The starting design is an antibody Fv modelled against Immunity protein 8, with both its heavy and light chains resting on the target.

Target: MKANLKALWSDHFLLEEFAPPENDNFSLWIELSIGVHDEEGADYFRVQICTPEWLCKHQWVPELMRHTLLVRKYDLDEIQKTIIDYIDQCEGDDWMEIAQKLSRVFAWEYEDYQA

Starting design: VH: DVQLQESGPSLVKPSQTLSLTCSVTGDFLTGESWSWIRKFPGNRLEYMGYVDNNGDAHYNPSLKSRISITRDTSKNQYYLDLNSVTTEDTATYYCANFGALYWGQGTLVTVSA VL: DIVLTQSPATLSVTPGNSVSLSCRASQSIIAFLHWYQQKSHESPRLLIKATRLLMSGIPSRFSGSGSGTDFTLSINSVETEDFGMYFCQQYYSTPYTFGGGTKLEIK

Computed backbone of the complex, before any changes:
């Protein structure tokens, strides 16, 4: 069983229209809709896209880093490819197994849910 | 918190230009795109358009070339100009962010002679 | 333009009962649908984004479901403060469009 990216977006602007004032100094959260390949439905995930320069200017105290994709510049095609390549690696016998693998990297909407 | 406030005239004569200002305060994102939405009598909502963080505006085709949305980032203000208004432009006008997560209080603009 | 058709136009309900509000899109919008509540003399309030993500501060009696073209807002055990207008909005493609609304009123 494999997953695929159903949608990728921001609530604040179109990702293709975003132009950071400094191409090597930015951070944004991207929303992801990921579900089983060949099936309707998806779960929501989030990932922070940021640059090393942004971290240097904003992370002055120790912090455990989760759900972050580091990039050197804003290149939506490269960001999207990197996300899709990881999703393609997340195989499993059911959705729960796949979603748990995805949540190692992306912030899963049910991350703290216990059945 | 993000707060949006519309200001401008409440009465505009037909054929004139309706001009409104949106002032934004609070913890908004630097790259945010800002929009105008209006609600007609009878509860019909229309997304009029938005201005992105490059200053480029994107308009609902239904408004043709009558609409202009601009920004002044130094003041955190966004502007709506709607040209050649008719009584059919009577509505409550809201500013909002691009995704319509945050809405201003709205301002009723009546177009009448 | 993507047309959103909300039904019913008016829904009368006794407080304590549950209701479902429908929004149908003229083409697939995947899950790019918001639900808003608007009470008299207030601005629209975002209740649910992306079909089913409940916004902070919104009571858990509200829920959203659907995908593709058919979407539902459900309210379990309606309370008196829930009466007002409900709108769906698609953000799949420009121009973004709203449904015609459902008025939820006391029976």
């Amino acid at each position: 069983m494999k997953a695929n990216l159903k949608a990728l977006w921001s609530d604040h602007f179109l990702l293709e229209e975003f132009a950071p004032p400094e191409n090597d100094n930015f951070s944004l959260w991207i929303e992801l809709s990921i579900g089983v390949h060949d099936e309707e439905g998806a779960d929501y995930f989030r990932v922070q896209i940021c640059t090393p320069e942004w971290l240097c200017k904003h992370q002055w105290v120790p912090e455990l880093m989760r759900h972050t994709l580091l990039v050197r510049k804003y290149d939506l095609d490269e960001i999207q490819k990197t996300i899709i390549d990881y999703i393609d690696q997340c195989e499993g016998d059911d959705w729960m197994e796949i979603a748990q693998k995805l949540s190692r990297v992306f912030a899963w909407e049910y991350e703290d849910y216990q059945a | 918190d993000v707060q949006l406030q519309e200001s401008g005239p409440s009465l505009v004569k037909p054929s004139q230009t309706l001009s409104l200002t949106c002032s934004v305060t609070g913890d908004f994102l630097t790259g945010e795109s800002w929009s105008w939405i209006r609600k007609f009598p009878g509860n019909r909502l229309e997304y009029m358009g938005y201005v992105d963080n490059n200053g480029d505006a994107h308009y609902n085709p239904s408004l043709k070339s009558r609409i202009s949305i601009t920004r002044d980032t130094s003041k955190n203000q966004y502007y709506l100009d709607l040209n050649s208004v008719t009584t059919e432009d009577t509505a409550t006008y809201y500013c909002a962010n691009f995704g319509a997560l945050y809405w201003g209080q709205g301002t009723l603009v009546t177009v009448s002679a | 333009d993507i047309v959103l058709t909300q039904s019913p136009a008016t829904l009368s309900v006794t407080p304590g009962n549950s209701v479902s509000l429908s929004c149908r899109a003229s083409q697939s919008i995947i899950a790019f649908l918001h639900w808003y509540q608007q009470k008299s003399h207030e601005s629209p309030r975002l209740l649910i984004k992306a079909t089913r993500l409940l916004m902070s501060g919104i009571p858990s009696r509200f829920s959203g479901s659907g995908s593709g073209t058919d979407f539902t807002l459900s309210i379990n055990s309606v309370e008196t403060e829930d009466f007002g207008m409900y709108f769906c909005q698609q953000y799949y493609s420009t121009p973004y469009t709203f449904g015609g609304g459902t008025k939820l009123e006391i029976k």

Numbering runs sequentially along each chain. Binder residues are marked heavy or light, and all others belong to the target. Every structure and outcome here is computed, not measured.

The heavy chain covers the loop from Asp11 to Leu14 and reaches helical Glu17. The light chain lies on strand residues Trp9 and Tyr44, near acidic Asp43 and Glu109.

Problem: Light Arg52 forms salt bridges with Asp43 and Glu109, hydrogen-bonds to Tyr110 and the Ala42 backbone, and joins light Leu53 against Tyr44. Light Phe32 covers Ala7 and Trp9, while heavy Asn97 grazes Asp11 and His12. After heavy N97V and light F32V, R52L and L53F, how well does this binder bind?

Solution: Probably far less well than before, with no reliable pose predicted. Losing the salt bridges is a plausible cause, though the substitutions cannot be separated.

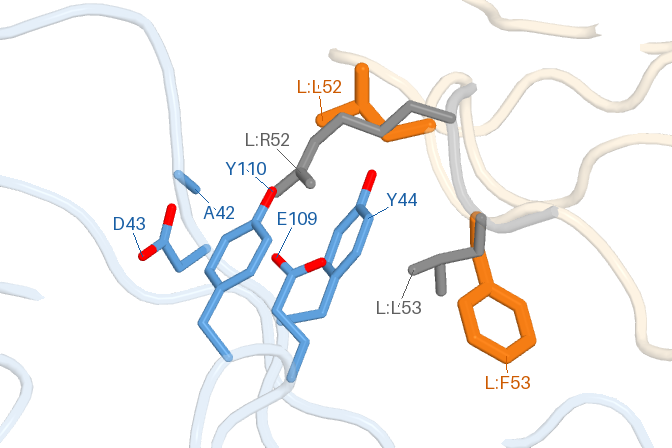
Light R52L and L53F overlaid on the earlier pose near Asp43, Tyr44 and Glu109, with old side chains gray, new ones orange and target residues blue. Each close-up shows one of several predicted models, with close polar atoms joined by dashes; only those that persist from model to model count as bonds in the text.

Problem: Heavy Asn53 hydrogen-bonds to the Ala19 backbone, and light Ala50 sits on Tyr44, bonding to it through its own backbone. True or false: with heavy N53Y and light A50Y and R52F, the binder no longer binds as well as the running best.

Solution: True, predicted binding is much weaker and the pose uncertain. An aromatic ring could pack on Tyr44, but cannot supply arginine's charge.

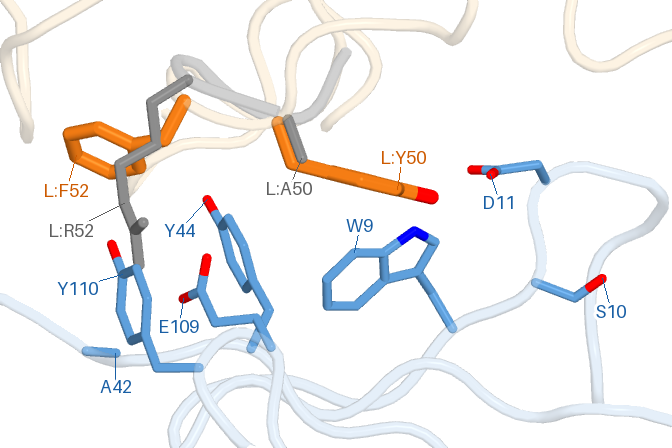
Light R52F and A50Y overlaid on the earlier pose near Trp9, Tyr44 and Glu109.

Problem: Heavy Ser33 touches Phe13 and shares a backbone hydrogen bond with His12, heavy Tyr50 hydrogen-bonds to Glu17, and light Leu53 meets Tyr44. Should heavy S33W and Y50F with light L53F be considered a gain-of-binding variant?

Solution: No, it is predicted to lose heavily, with no settled placement. Tryptophan may crowd the loop, and phenylalanine lacks a hydroxyl for Glu17.

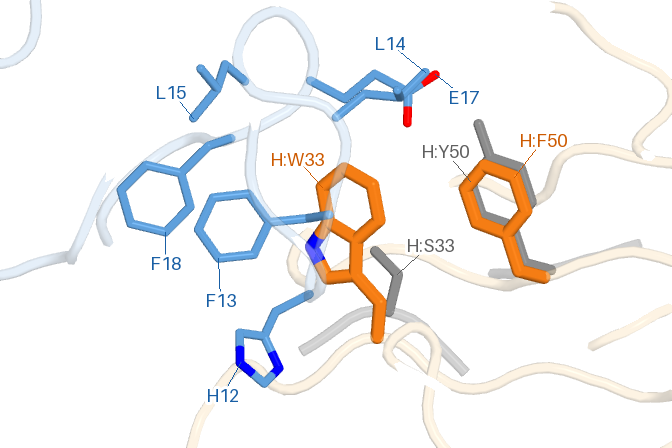
Heavy S33W and Y50F overlaid on the earlier pose near His12, Phe13 and Glu17.

Problem: Heavy Phe98 lies against His12, Phe13 and Leu14, heavy Leu101 against Asp11, and heavy Asn53 by Ala19. After heavy N53F, F98Y and L101N with light R52Y, how well does this binder bind?

Solution: Probably far less well, and no dependable complex emerges. The salt bridges are forfeited again, and an added hydroxyl may suit the partly hydrophobic loop poorly.

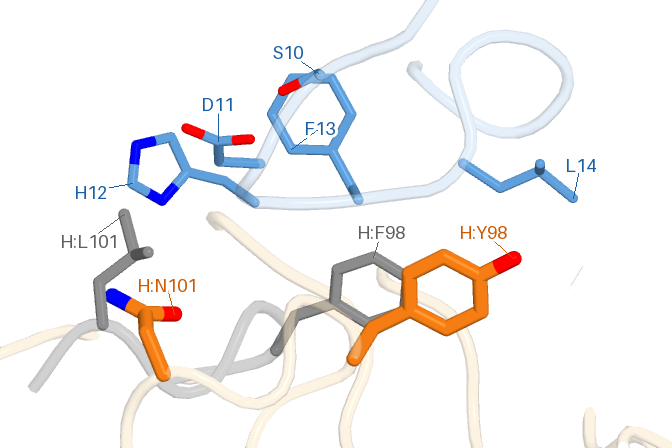
Heavy F98Y and L101N beside the loop from Ser10 to Leu14.

Problem: Heavy Asp52 sits near the like-charged Glu17, heavy His58 packs against that glutamate, and light Tyr96 brushes Leu14. True or false: with heavy D52E and H58N and light Y96L, the binder falls behind the running best.

Solution: True, it is predicted to bind less well. Heavy Asn58 hydrogen-bonds to Glu17 and light Tyr91 gains packing on Trp9, but heavy Tyr50 stops packing on Glu17 and light Leu96 makes no lasting contact. Heavy Glu52 now presses against Glu17, perhaps worsening the repulsion.

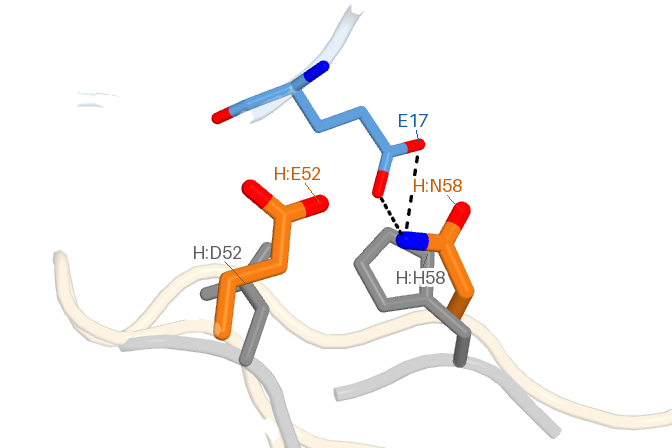
Heavy D52E and H58N around Glu17.

Problem: Heavy Glu32 hydrogen-bonds to His12, heavy Phe98 and Leu101 rest on the same loop, and light Ala50 meets Tyr44. Should heavy E32Q, F98R and L101K with light A50L be considered a gain-of-binding variant?

Solution: No, the predicted loss is large and the pose unresolved. Added positive charge might seem to suit Asp11, but arginine is probably a poor replacement for a ring against Phe13 and Leu14.

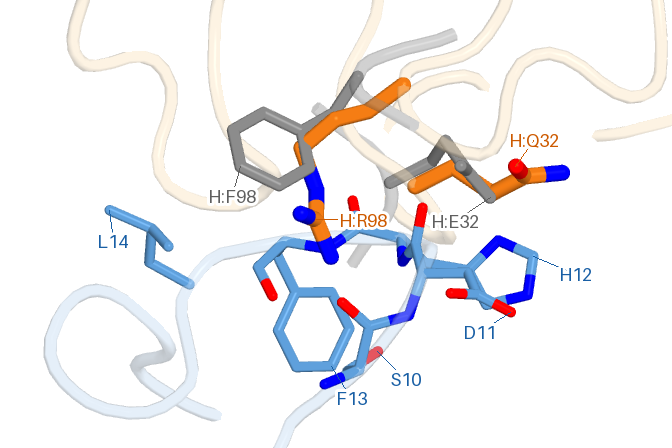
Heavy F98R and E32Q overlaid on the earlier pose near His12, Phe13 and Leu14.

Problem: Light Arg52 reaches past Tyr44 to Asp43 and Glu109. After light R52M alone, how well does this binder bind?

Solution: Probably far less well, with no credible pose. Methionine is long and flexible but uncharged, so the arginine's salt bridges and hydrogen bonds are probably what matter. This loss alone could explain the earlier designs that replace it.

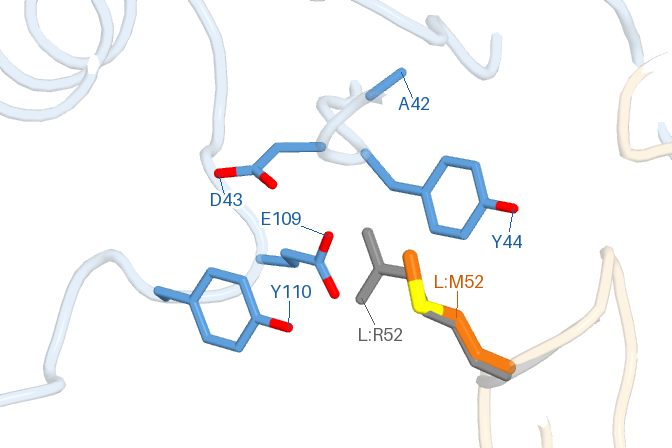
Light R52M overlaid on the earlier pose near Asp43, Tyr44, Glu109 and Tyr110.

Problem: Heavy Asp52 faces Glu17, heavy Asn53 bonds to the Ala19 backbone, and light Ile30 skims Lys6. True or false: with heavy D52V and N53V and light I30Y, the binder no longer matches the running best.

Solution: False; it is predicted to bind about as well. Heavy Val52 packs on Glu17, heavy Val53 on Pro21, and light Tyr30 finds no steady partner. Relief from repulsion may offset the lost hydrogen bond. The starting design remains the running best.

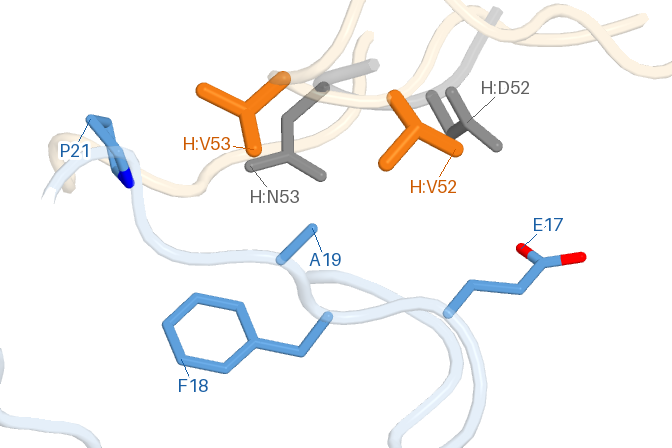
Heavy N53V and D52V near Glu17, Ala19 and Pro21.

Problem: Heavy Glu32 bonds to His12, light Lys49 pairs with Asp11, and light Arg52 with Asp43 and Glu109. Should heavy E32L with light K49H and R52H be considered a gain-of-binding variant?

Solution: No, predicted binding collapses, leaving no trustworthy pose. Histidine is shorter and mostly neutral, so it probably sustains neither position's salt bridges.

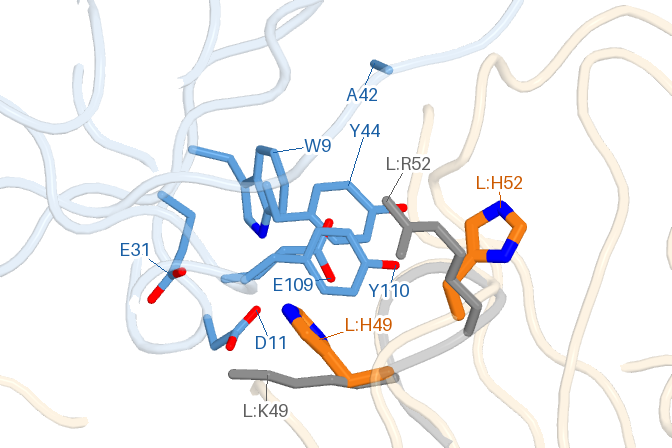
Light R52H and K49H overlaid on the earlier pose near Asp11, Tyr44 and Glu109.

Problem: Heavy Gly99 shares a backbone hydrogen bond with Asp11, while light Ala31 and Thr51 hardly reach Tyr44. After heavy G99N and light A31V and T51A, how well does this binder bind?

Solution: Probably better than before. Heavy Asn99 keeps the backbone bond and adds packing and further hydrogen bonding with Asp11. Light Val31 packs on Tyr44, while light Ala51 has no steady contact. Filling space beside small residues may explain the gain, and all three substitutions carry forward.

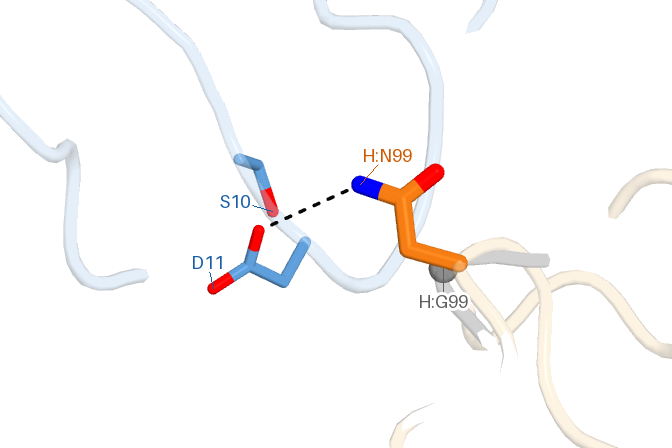
Heavy G99N beside Ser10 and Asp11.

Problem: Heavy Ser33 and Phe98 hold His12 and Phe13, heavy Tyr50 bonds to Glu17, and heavy Tyr102 grazes His12. True or false: with heavy S33G, Y50L, F98Y and Y102R, the binder no longer binds as well as the running best.

Solution: True, it is predicted to bind far less well, without a convincing pose. Disturbing the loop and Glu17 contacts together may be too much.

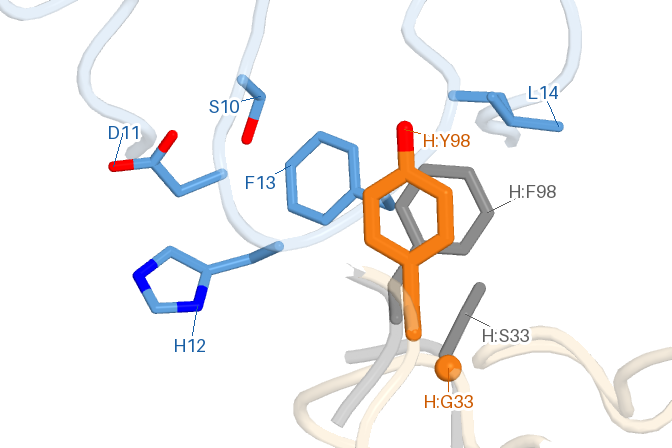
Heavy F98Y and S33G near His12, Phe13 and Leu14.

Problem: Heavy Asn53 bonds to Ala19, heavy Phe98 covers His12 to Leu14, heavy Tyr102 skims His12, and light Lys49 pairs with Asp11. Should heavy N53T, F98Y and Y102F with light K49E be considered a gain-of-binding variant?

Solution: No, the predicted loss is large and the binder sits differently. Heavy Thr53 now lies along Ser10 to Leu14, heavy Tyr98 keeps only His12, heavy Phe102 drifts clear, and light Glu49 hydrogen-bonds to Trp29. Reversing the charge facing Asp11 may disfavor the original pose.

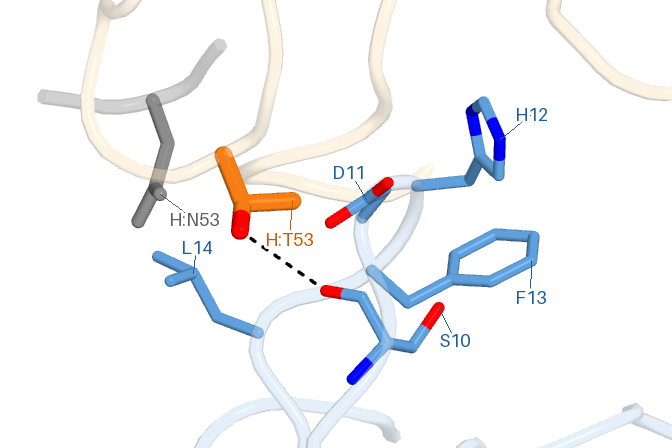
Heavy N53T near Ser10 to Leu14, with the old binder overlaid on the new pose.

Problem: Heavy Leu29 touches His12, heavy Leu101 touches Asp11, and light Ala50 meets Tyr44. After heavy L29N and L101K with light A50I, how well does this binder bind?

Solution: Probably about as well as before. Heavy Asn29 still touches His12 and light Ile50 adds packing on Trp9, but heavy Lys101 makes no stable contact and heavy Asn99 loses its hydrogen bonds to Asp11. These effects may cancel, and the running best stands.

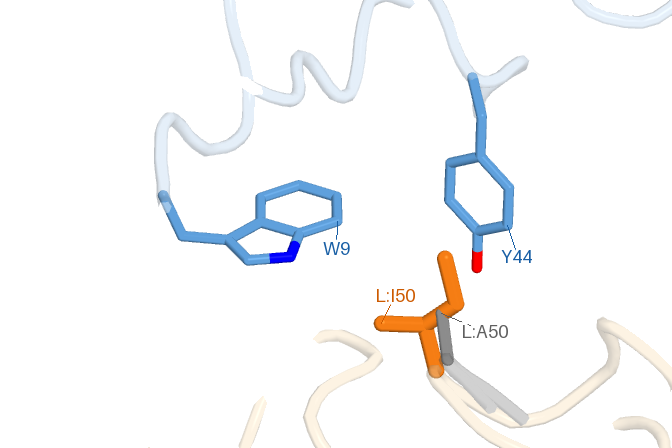
Light A50I beside Trp9 and Tyr44.

Problem: Light Tyr91 only brushes Trp9 and Asp11. True or false: with light Y91F, the binder no longer binds as well as the running best.

Solution: False; it is predicted to bind better. Light Phe91 and Ala50 both now pack on Trp9, although heavy Asn99 loses its backbone bond to Asp11. Dropping the hydroxyl probably lets the ring settle against the tryptophan. This becomes the running best.

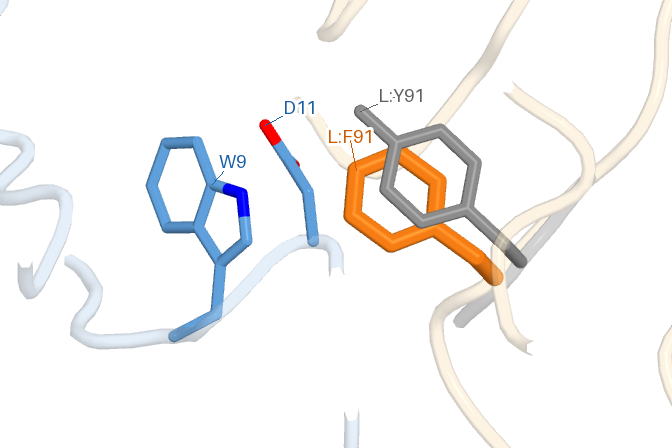
Light Y91F near Trp9 and Asp11.

Problem: Heavy Ser33 contacts His12 and Phe13, heavy Asn53 bonds to Ala19, light Ala50 touches Trp9 and Tyr44, and light Tyr96 grazes Leu14. Should heavy S33G and N53Q with light A50I and Y96H be considered a gain-of-binding variant?

Solution: No, it is predicted to lose binding. Heavy Gln53 reaches Glu17 and Phe18 as well as Ala19, heavy Asn99 bonds to the Asp11 backbone, and light Ile50 keeps the alanine's contacts. However, heavy Gly33 gives up Phe13, heavy His58 leaves Glu17, light Phe91 leaves Trp9, and light His96 holds nothing steadily. The lost packing may outweigh the new bonds.

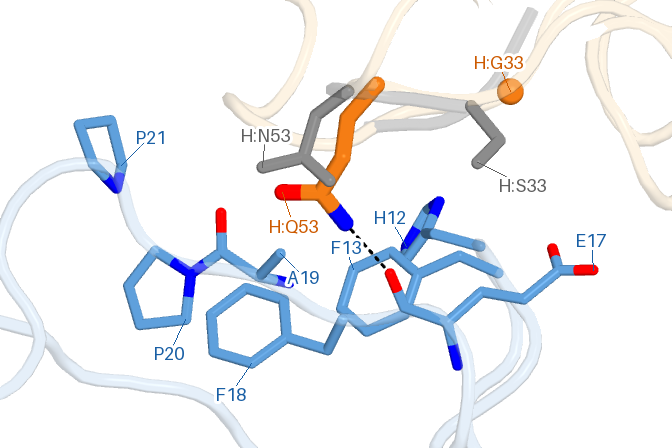
Heavy N53Q and S33G near His12, Phe13, Glu17 and Ala19.

Problem: Heavy Leu29 touches His12, heavy Asp52 faces Glu17, heavy Asn54 now barely reaches Glu17 and Ala19, and light Phe32 covers Ala7 and Trp9. After heavy L29V, D52N and N54R with light F32K, how well does this binder bind?

Solution: Probably better than before. Heavy Asn52 hydrogen-bonds to Glu17, and heavy Arg54 bonds to the Glu17 and Phe18 backbones while packing on Ala19. Heavy Val29 keeps His12 and light Lys32 keeps Trp9. Light Ile30 gains Lys6 and Ala7 and light Val31 gains Trp9, though heavy His58 stops packing on Glu17. Trading repulsion for hydrogen bonds plausibly helps, but no substitution is isolated. All four are kept.

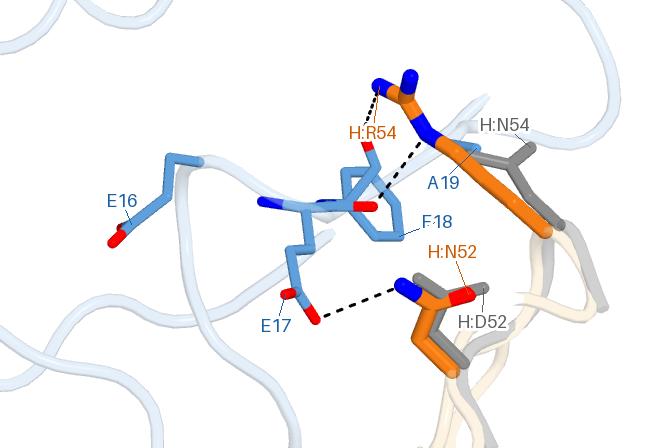
Heavy N54R and D52N near Glu17, Phe18 and Ala19.

This design is the overall best, with a confidently modelled interface and far better predicted binding than the start. It carries heavy L29V, D52N, N54R and G99N and light A31V, F32K, T51A and Y91F.

Final design: VH: DVQLQESGPSLVKPSQTLSLTCSVTGDFVTGESWSWIRKFPGNRLEYMGYVNNRGDAHYNPSLKSRISITRDTSKNQYYLDLNSVTTEDTATYYCANFNALYWGQGTLVTVSA VL: DIVLTQSPATLSVTPGNSVSLSCRASQSIIVKLHWYQQKSHESPRLLIKAARLLMSGIPSRFSGSGSGTDFTLSINSVETEDFGMYFCQQFYSTPYTFGGGTKLEIK

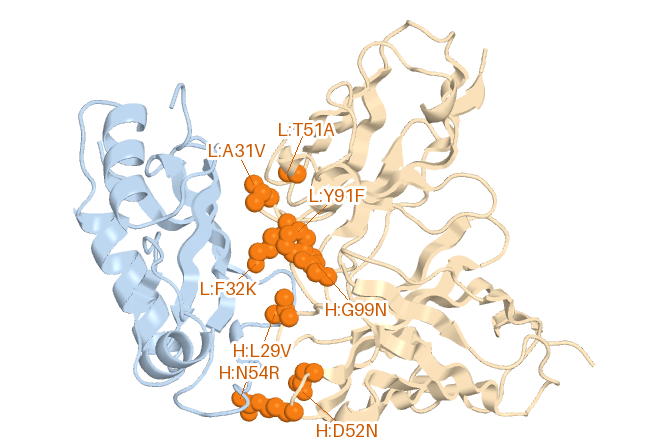
The final complex, target pale blue and binder pale orange, with side chains that differ from the start as orange spheres.

The predictions favor arginine at light 52 against Asp43 and Glu109, and nonpolar packing on Trp9 and Tyr44, including phenylalanine at light 91. With less certainty, since these changes come in groups, they favor lysine at light 49 and asparagine at heavy 99 beside Asp11, glutamate and serine at heavy 32 and 33 by His12, and phenylalanine at heavy 98 over His12 to Leu14. Around Glu17 they favor hydrogen-bond donors: tyrosine, asparagine and arginine at heavy 50, 52 and 54. They argue against placing acids opposite Asp11 or Glu17, adding bulk or charge against Phe13, and above all giving up the arginine at light 52.